Scientist: The target is an IS116/IS110/IS902 family transposase: MRAALYMGALAAARWNPVIHAFYQRLCAVGKAKKVALTACMRKLLTLLNAMIKSRSPWEHNVASPS

The starting antibody Fv, numbered sequentially along each chain, is: VH: QVQLQQSGPRLVRPSQTLSLTCAISGDSITKSYIEWSWIRQSPSRGLEWLGRTFYDSSWHNEYAVSVKSRITVNPDTSRNQFTLQLNSVTPEDTALYYCARSDGLGKGDAFDYWGQGTLVTVSS VL: QSALTQPASVSGSPGQSITISCTGTSSDVGRFYGVTWYQQHPDKAPKVLLYYVNLRASGVSSRFSGSKSGNTASLTISGLQAEDQADYHCSSLVNPTYVVFGGGTKLTVL

Predicted complex (target, then binder):
Amino acid sequence: MRAALYMGALAAARWNPVIHAFYQRLCAVGKAKKVALTACMRKLLTLLNAMIKSRSPWEHNVASPS
Amino acid sequence: QVQLQQSGPRLVRPSQTLSLTCAISGDSITKSYIEWSWIRQSPSRGLEWLGRTFYDSSWHNEYAVSVKSRITVNPDTSRNQFTLQLNSVTPEDTALYYCARSDGLGKGDAFDYWGQGTLVTVSS
Amino acid sequence: QSALTQPASVSGSPGQSITISCTGTSSDVGRFYGVTWYQQHPDKAPKVLLYYVNLRASGVSSRFSGSKSGNTASLTISGLQAEDQADYHCSSLVNPTYVVFGGGTKLTVL
């Protein structure tokens, strides 16, 4: 799981505009590449969670009949 | 939760220095990926970002071109606060001043927490 | 150079949908995908509604939605309500550090 997320962050830092901008800013203020990519993993998870919440903010409040 | 409390004089004379303080509670001024900004609002110019300070191994400052020659934003780690100093003010600097927070890991450049605002009048 | 243009005012009746535009130039950070929308009621600080064009901040109704096409971002409010009467601001990052705001739009609910 962690290795796959790290590789996903590596790819996203190249072609995802939001993650790329975040990565570039961290490098510009002096973060080592590995530290910046680790931060991109955290950013990617936060972004994905925000996308889920933004699309269906009320679905988790609907109980499924069992 | 995170709260930003502003203080400082509301009247400043032309050519003097405008100084405002923003005290932070519920968050640390040195927290990773958090940036601390000053923003002002006037009827003629709307909202205007002035500058920011943040800590990443050392203190960094970034300032808007329009005020770069006159502005300083200073962190104070011991008091968990940061200040705005704007030198050589004119009546055009009359505005409602806000401090604000942004979180690079969260909403990026969006300002998710704001101070209550301080209306500063520059007048003789 | 970089400025975000918003209409000065828009109006709508309860239950209608309205759209507020925010137009920049190709050099504006709308191309960095950092378009943010704020709501500001009188005597209050701005509050984030949307960030990264179309992501809703926590607690923001799904009646608020965002989109971007070229150099124009749009905020749409569906099912307009009286409490939506406020000022609305867009912002974008011009380069990695410099934030620019639009001139603001006053929404009146009739």
């Amino acid at each position: 799981m962690r290795a796959a997320l790290y590789m996903g962050a590596l790819a996203a830092a190249r072609w995802n505009p939001v993650i790329h901008a975040f990565y570039q800013r961290l490098c510009a203020v002096g973060k080592a590449k590995k530290v910046a990519l680790t931060a991109c993993m955290r950013k990617l998870l936060t972004l994905l969670n925000a996308m889920i919440k933004s699309r269906s903010p009320w679905e988790h409040n609907v109980a499924s009949p069992s | 939760q995170v709260q930003l409390q502003q203080s400082g004089p509301r009247l400043v004379r032309p050519s003097q220095t405008l100084s405002l303080t923003c005290a932070i509670s519920g968050d640390s001024i040195t927290k990773s990926y958090i940036e601390w900004s000053w923003i002002r609002q006037s009827p003629s110019r709307g909202l205007e970002w002035l500058g920011r300070t943040f800590y990443d191994s050392s203190w960094h400052n970034e300032y808007a071109v329009s005020v770069k020659s006159r502005i300083t934003v200073n962190p104070d780690t011991s008091r968990n606060q940061f200040t705005l100093q704007l030198n050589s003010v004119t009546p055009e600097d009359t505005a409602l001043y806000y401090c604000a927070r942004s979180d690079g890991l969260g909403k990026g450049d969006a300002f998710d927490y704001w101070g209550q605002g301080t209306l500063v009048t520059v007048s003789s | 150079q970089s400025a975000l243009t918003q209409p000065a005012s828009v109006s709508g009746s309860p239950g209608q949908s309205i759209t507020i535009s925010c137009t920049g130039t190709s050099s504006d950070v709308g191309r960095f995908y950092g378009v943010t929308w704020y709501q500001q009621h009188p005597d209050k600080a701005p509050k984030v509604l949307l960030y990264y064009v179309n992501l809703r901040a926590s607690g923001v109704s799904s009646r608020f939605s965002g989109s971007k096409s070229g150099n124009t971002a749009s905020l749409t409010i569906s099912g307009l309500q009286a409490e939506d009467q406020a000022d609305y601001h867009c912002s974008s990052l011009v380069n990695p550090t410099y934030v620019v705001f639009g001139g603001g739009t006053k929404l009146t609910v009739l």

Colleague: All structures and effects here are computed predictions, so real binding may differ.

Scientist: What happens with heavy Y33F, G104D and L105G?

Colleague: Heavy Tyr33 lies against target Phe22, Leu26, Lys31 and Ala39, and heavy Leu105 against target Phe22, Arg42 and Lys43. The heavy Gly104 backbone hydrogen-bonds to target Lys43. Predicted affinity is far lower than at the start, with no reliable binding mode. Losing the leucine's hydrophobic surface may contribute.

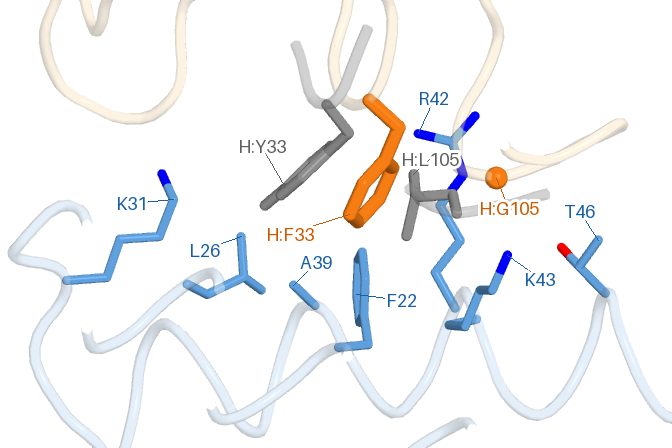
Heavy Y33F and L105G near target Phe22, Leu26 and Lys43, with old side chains gray, new ones orange and target residues blue. Dashes in these pictures mark polar contacts in a single prediction; the discussion ignores those that don't recur across predictions.

Scientist: And light Y51F, N54D and R56P?

Colleague: Light Tyr51 and Asn54 graze target Ala50 and Ser54, respectively, while light Arg56 hydrogen-bonds to that serine through both backbone and side chain. This mutant is a much poorer predicted binder and cannot be placed confidently. Proline lacks a backbone NH, which could disrupt that bonding.

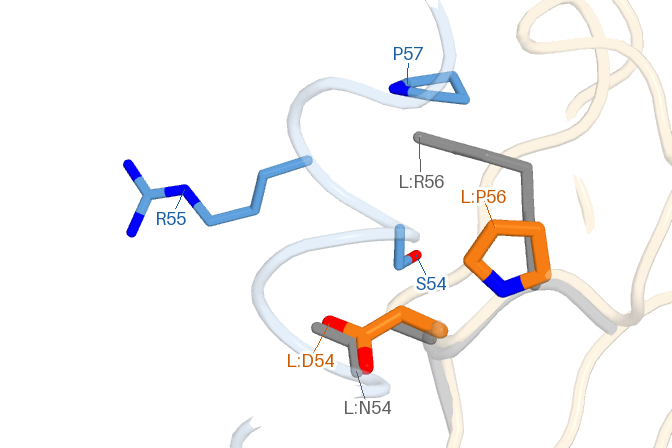
Light R56P and N54D, overlaid on the earlier pose, near target Ser54, Arg55 and Pro57.

Scientist: What about heavy D56Y and G106L with light R56N?

Colleague: Heavy Asp56 forms a salt bridge with target Lys31, the heavy Gly106 backbone bonds to target Lys43, and light Arg56 to target Ser54. The substitutions are predicted to destabilize the complex severely. Its geometry is uncertain, but neutral tyrosine cannot preserve the charge pair.

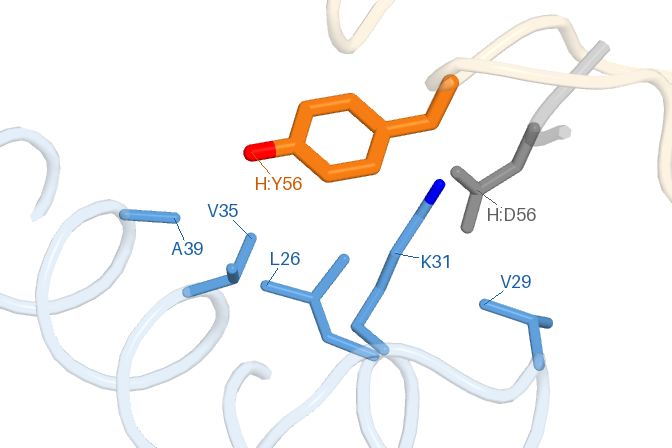
Heavy D56Y beside target Leu26, Val29 and Lys31.

Scientist: How do heavy Y33P and F54M fare with light T97E?

Colleague: Heavy Tyr33 covers the patch around target Phe22, heavy Phe54 rests on target Val29, and light Thr97 brushes target Arg25. Predicted affinity is much lower, without a dependable pose. Proline may both uncover the patch and distort the loop.

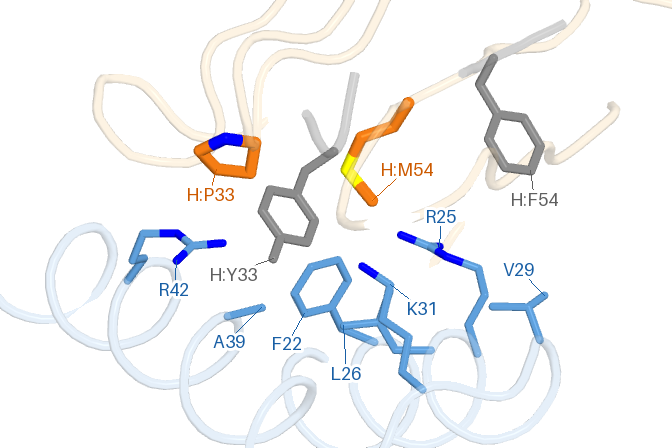
Heavy Y33P and F54M near target Phe22, Leu26 and Val29.

Scientist: Suppose we take heavy F54D and G104L with light L55I?

Colleague: Heavy Phe54 touches target Val29, heavy Gly104 bonds to target Lys43, and light Leu55 meets target Met51. Predicted affinity is about unchanged, so the start remains the running best. Heavy Leu104 keeps the backbone bond and reaches target Phe22 and Arg25, while light Ile55 adds target Ala50. However, heavy Asp54 makes no lasting contact, and heavy Glu62 loses its salt bridge to target Arg25. Gains and losses may cancel.

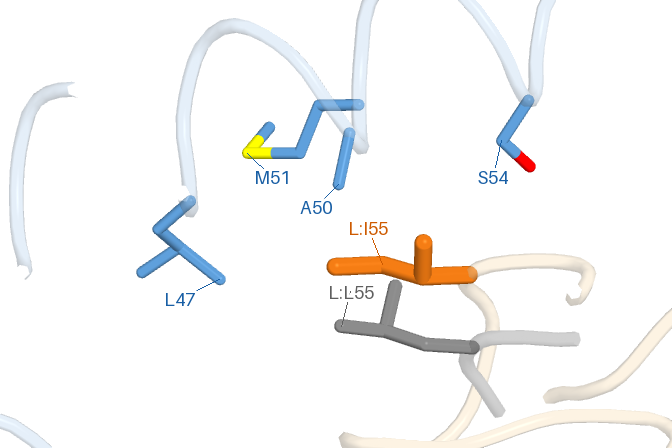
Light L55I beside target Ala50 and Met51.

Scientist: What of heavy L105G with light Y33L and V35L?

Colleague: Heavy Leu105 nestles against target Phe22, Arg42 and Lys43. Light Tyr33 skims target Val18, and light Val35 has no regular partner. The result is a far poorer predicted binder with no trustworthy pose. Suspicion again falls on removing the leucine, though that change is not isolated.

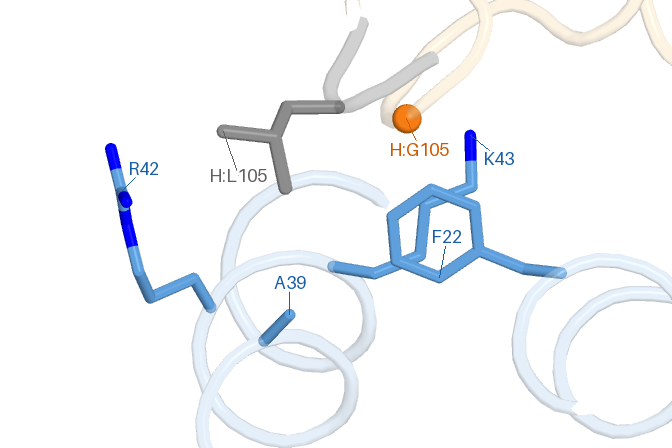
Heavy L105G, overlaid on the earlier pose, near target Phe22, Arg42 and Lys43.

Scientist: And heavy Y33K and G104F with light R56N?

Colleague: The original residues engage the target's Phe22 patch, Lys43 and Ser54, respectively. This combination is predicted to destabilize the complex greatly, leaving its arrangement unclear. Lysine plausibly suits that greasy patch poorly, especially beside positively charged target Lys31.

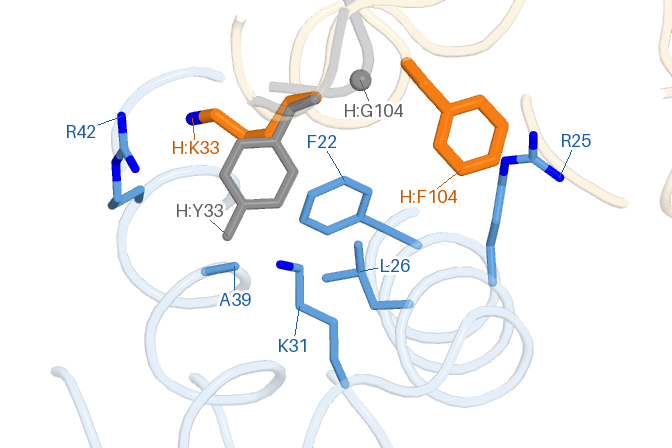
Heavy Y33K and G104F, overlaid on the earlier pose, near target Phe22, Arg25 and Lys31.

Scientist: What does light P96G do?

Colleague: This CDR-L3 proline hydrogen-bonds through its backbone to target Arg25. Predicted affinity is higher, and the mutant becomes the running best. Glycine only grazes that arginine, but heavy Asp56 now touches target Val29, and light Asn54 bonds to the target Pro57 backbone. A more flexible loop may let the antibody settle differently.

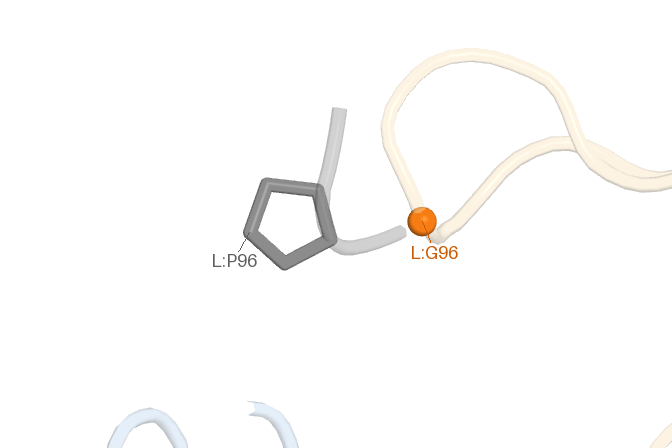
Light P96G, with no target residue close enough to draw.

Scientist: From there, what about heavy F54M and G104L with light N54S?

Colleague: Heavy Phe54 contacts target Arg25 and Val29, heavy Gly104 bonds to target Lys43, and light Asn54 to target Pro57. This is a better predicted binder and the new running best. The pose shifts: heavy Met54 retains target Val29, light Ser54 brushes target Ser54, and heavy Leu104 adds target Phe22 and Arg25. That arginine trades its salt bridge with heavy Glu62 for one with heavy Asp109 and bonds to the light Gly96 backbone. The leucine's added surface may help, but apparently depends on context, since its earlier combination brings no gain.

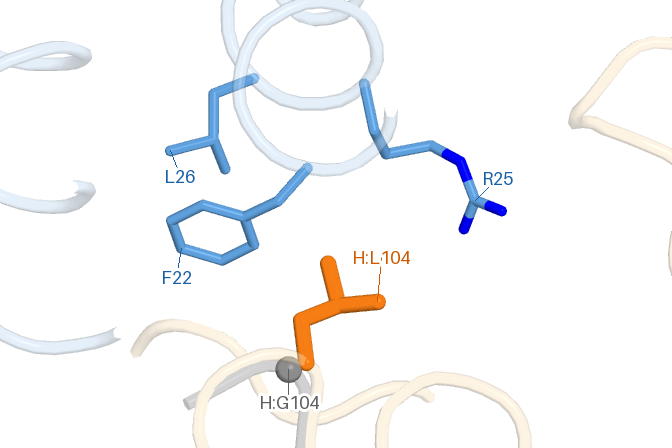
Heavy G104L beside target Phe22, Arg25 and Leu26.

Scientist: How does light Y52L compare?

Colleague: The tyrosine lies against target Val18, Lys43 and Leu47 and hydrogen-bonds to the lysine. With leucine, predicted affinity is lower. Only the target Val18 contact survives, suggesting that the ring's reach and its hydroxyl matter.

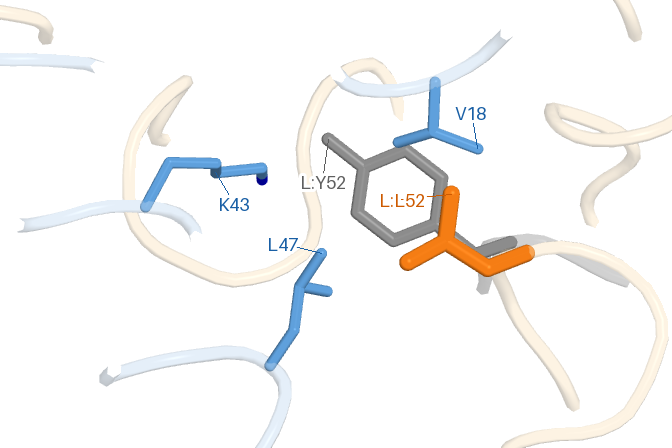
Light Y52L among target Val18, Lys43 and Leu47.

Scientist: And heavy G106D?

Colleague: The glycine's backbone bonds to target Lys43. Predicted affinity is essentially level, so the running best stays. Aspartate keeps that bond without adding a salt bridge, which may explain the indifference.

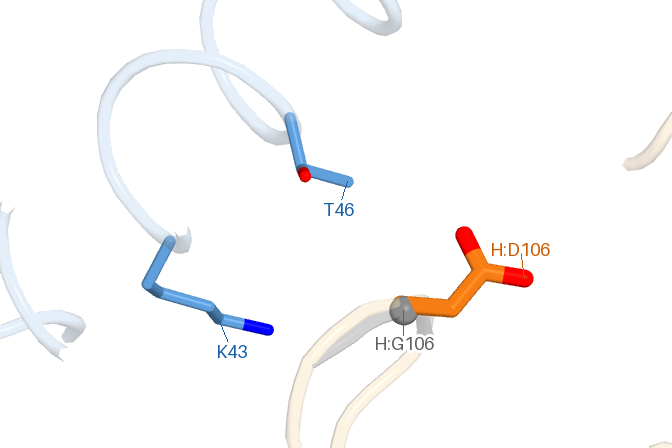
Heavy G106D near target Lys43 and Thr46.

Scientist: What about heavy G106Y with light Y33W and Y52I?

Colleague: Heavy Gly106 bonds to target Lys43, light Tyr33 now rests on target Pro17, and light Tyr52 spans target Val18, Lys43 and Leu47. The mutant is a poorer predicted binder. The first two positions keep their contacts, and heavy His60 gains a bond to the target Val29 backbone, but light Ile52 reaches only target Val18. That echoes leucine there and is the likeliest cause.

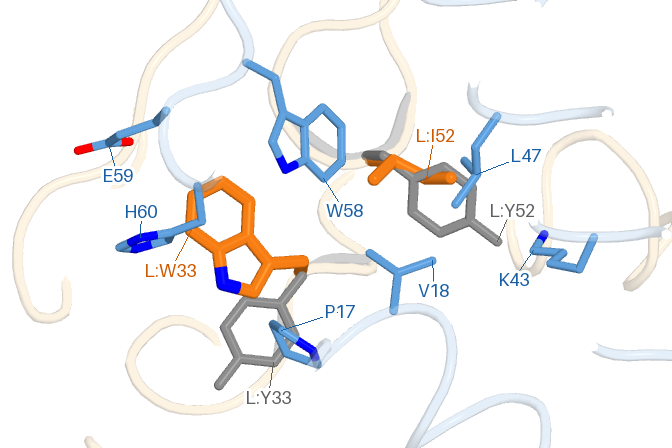
Light Y52I and Y33W near target Pro17, Val18, Lys43 and Leu47.

Scientist: What if heavy G106D comes with light F32M and G34L?

Colleague: Heavy Gly106 has its bond to target Lys43, while neither light residue consistently touches the target. Together the substitutions are predicted to stabilize the complex, and all join the running best. The backbone bond persists, light Met32 stays unengaged, light Leu34 reaches target Val18 and Ala21, and heavy His60 bonds to the target Val29 backbone. Since heavy G106D alone is neutral, the leucine's new hydrophobic contact is a plausible explanation.

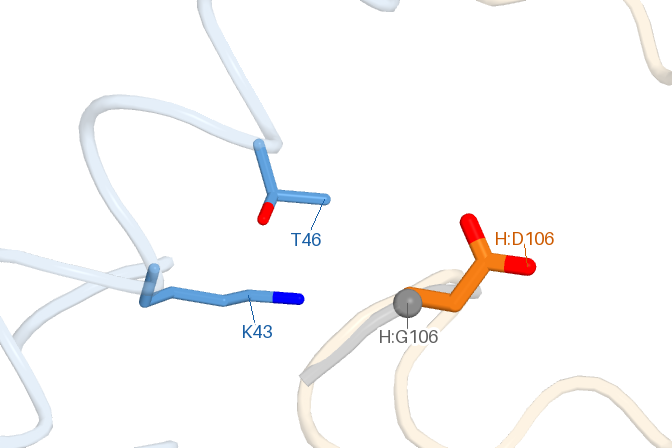
Heavy G106D beside target Lys43 and Thr46.

Scientist: How about heavy R52S and D56Y with light Y52R?

Colleague: Heavy Arg52 sits near the like-charged target Arg25, heavy Asp56 touches target Val29 and pairs with Lys31, and light Tyr52 covers target Val18, Lys43 and Leu47. Predicted affinity is far lower, and no convincing pose emerges. Any relief of repulsion is probably outweighed by losing the salt bridge and putting arginine near target Lys43.

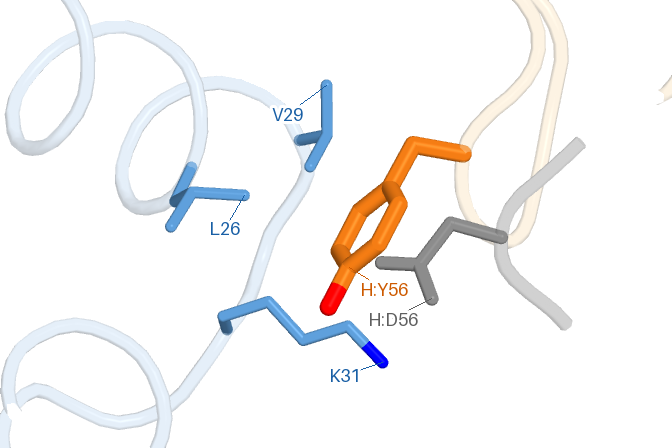
Heavy D56Y near target Leu26, Val29 and Lys31.

Scientist: And heavy E35W and H60F with light G96Y?

Colleague: Target Arg25 has a salt bridge with heavy Glu35 and a bond to the light Gly96 backbone, while heavy His60 touches and bonds to target Val29. These changes are predicted to destabilize the complex. Heavy Trp35 meets target Arg25 and Val29, heavy Phe60 touches that valine, and light Tyr96 reaches target His20 and Ala21. Other contacts rearrange, with heavy Glu62 regaining its salt bridge, but aromatic bulk seemingly cannot repay the lost polar bonds.

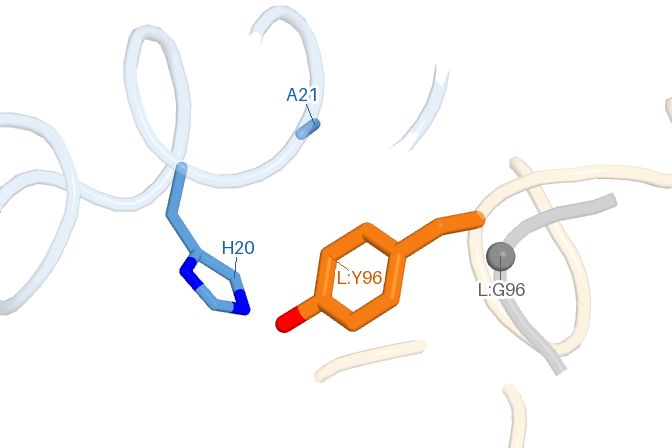
Light G96Y beside target His20 and Ala21.

Scientist: What does light R56T change?

Colleague: The arginine bonds to target Ser54 through both backbone and side chain. Predicted affinity is about the same, and the running best stands. Threonine retains only the bond from its own backbone, so the side-chain bond looks dispensable.

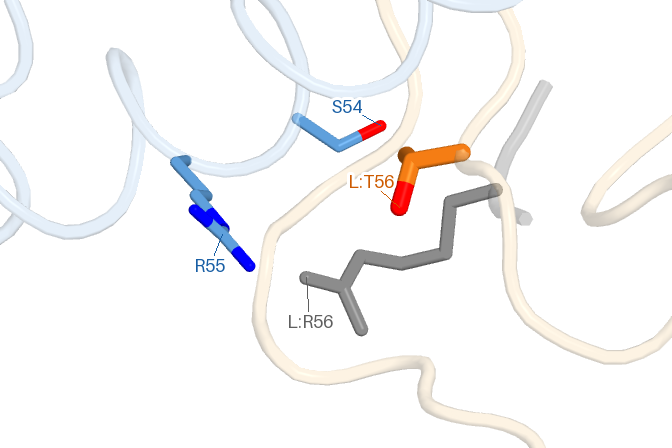
Light R56T near target Ser54 and Arg55.

Scientist: Which design is best overall?

Colleague: It carries heavy F54M, G104L and G106D with light F32M, G34L, N54S and P96G. Its interface is confidently modelled, and its predicted affinity is far higher than the start's: VH: QVQLQQSGPRLVRPSQTLSLTCAISGDSITKSYIEWSWIRQSPSRGLEWLGRTMYDSSWHNEYAVSVKSRITVNPDTSRNQFTLQLNSVTPEDTALYYCARSDLLDKGDAFDYWGQGTLVTVSS VL: QSALTQPASVSGSPGQSITISCTGTSSDVGRMYLVTWYQQHPDKAPKVLLYYVSLRASGVSSRFSGSKSGNTASLTISGLQAEDQADYHCSSLVNGTYVVFGGGTKLTVL

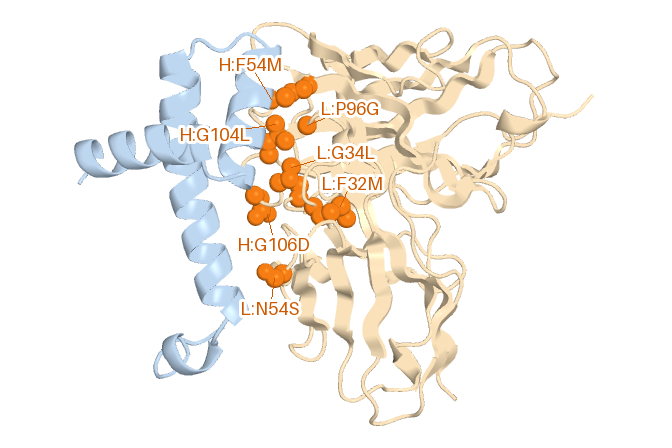
The whole final complex, with the target pale blue, the binder pale orange and side chains that differ from the start as orange spheres.

Scientist: So what does this target want from a binder?

Colleague: The predictions favor hydrophobic cover around target Phe22, from heavy Tyr33, Leu104 and Leu105, and around target Val18, from light Tyr52 and probably Leu34. The clearest case is light Tyr52, where a shorter aliphatic side chain falls short. They also favor acidic partners for exposed positive charges: heavy Glu35 and Asp109 for target Arg25, and heavy Asp56 for target Lys31. Glycine is preferred to proline at light 96, while heavy 106 and light 56 bond through their backbones and tolerate some variety.

Judging from combined substitutions, and so less certainly, avoid stripping heavy Leu105 to glycine, putting proline at heavy 33 or light 56, adding positive charge near the target's lysines, or trading salt bridges for aromatic bulk.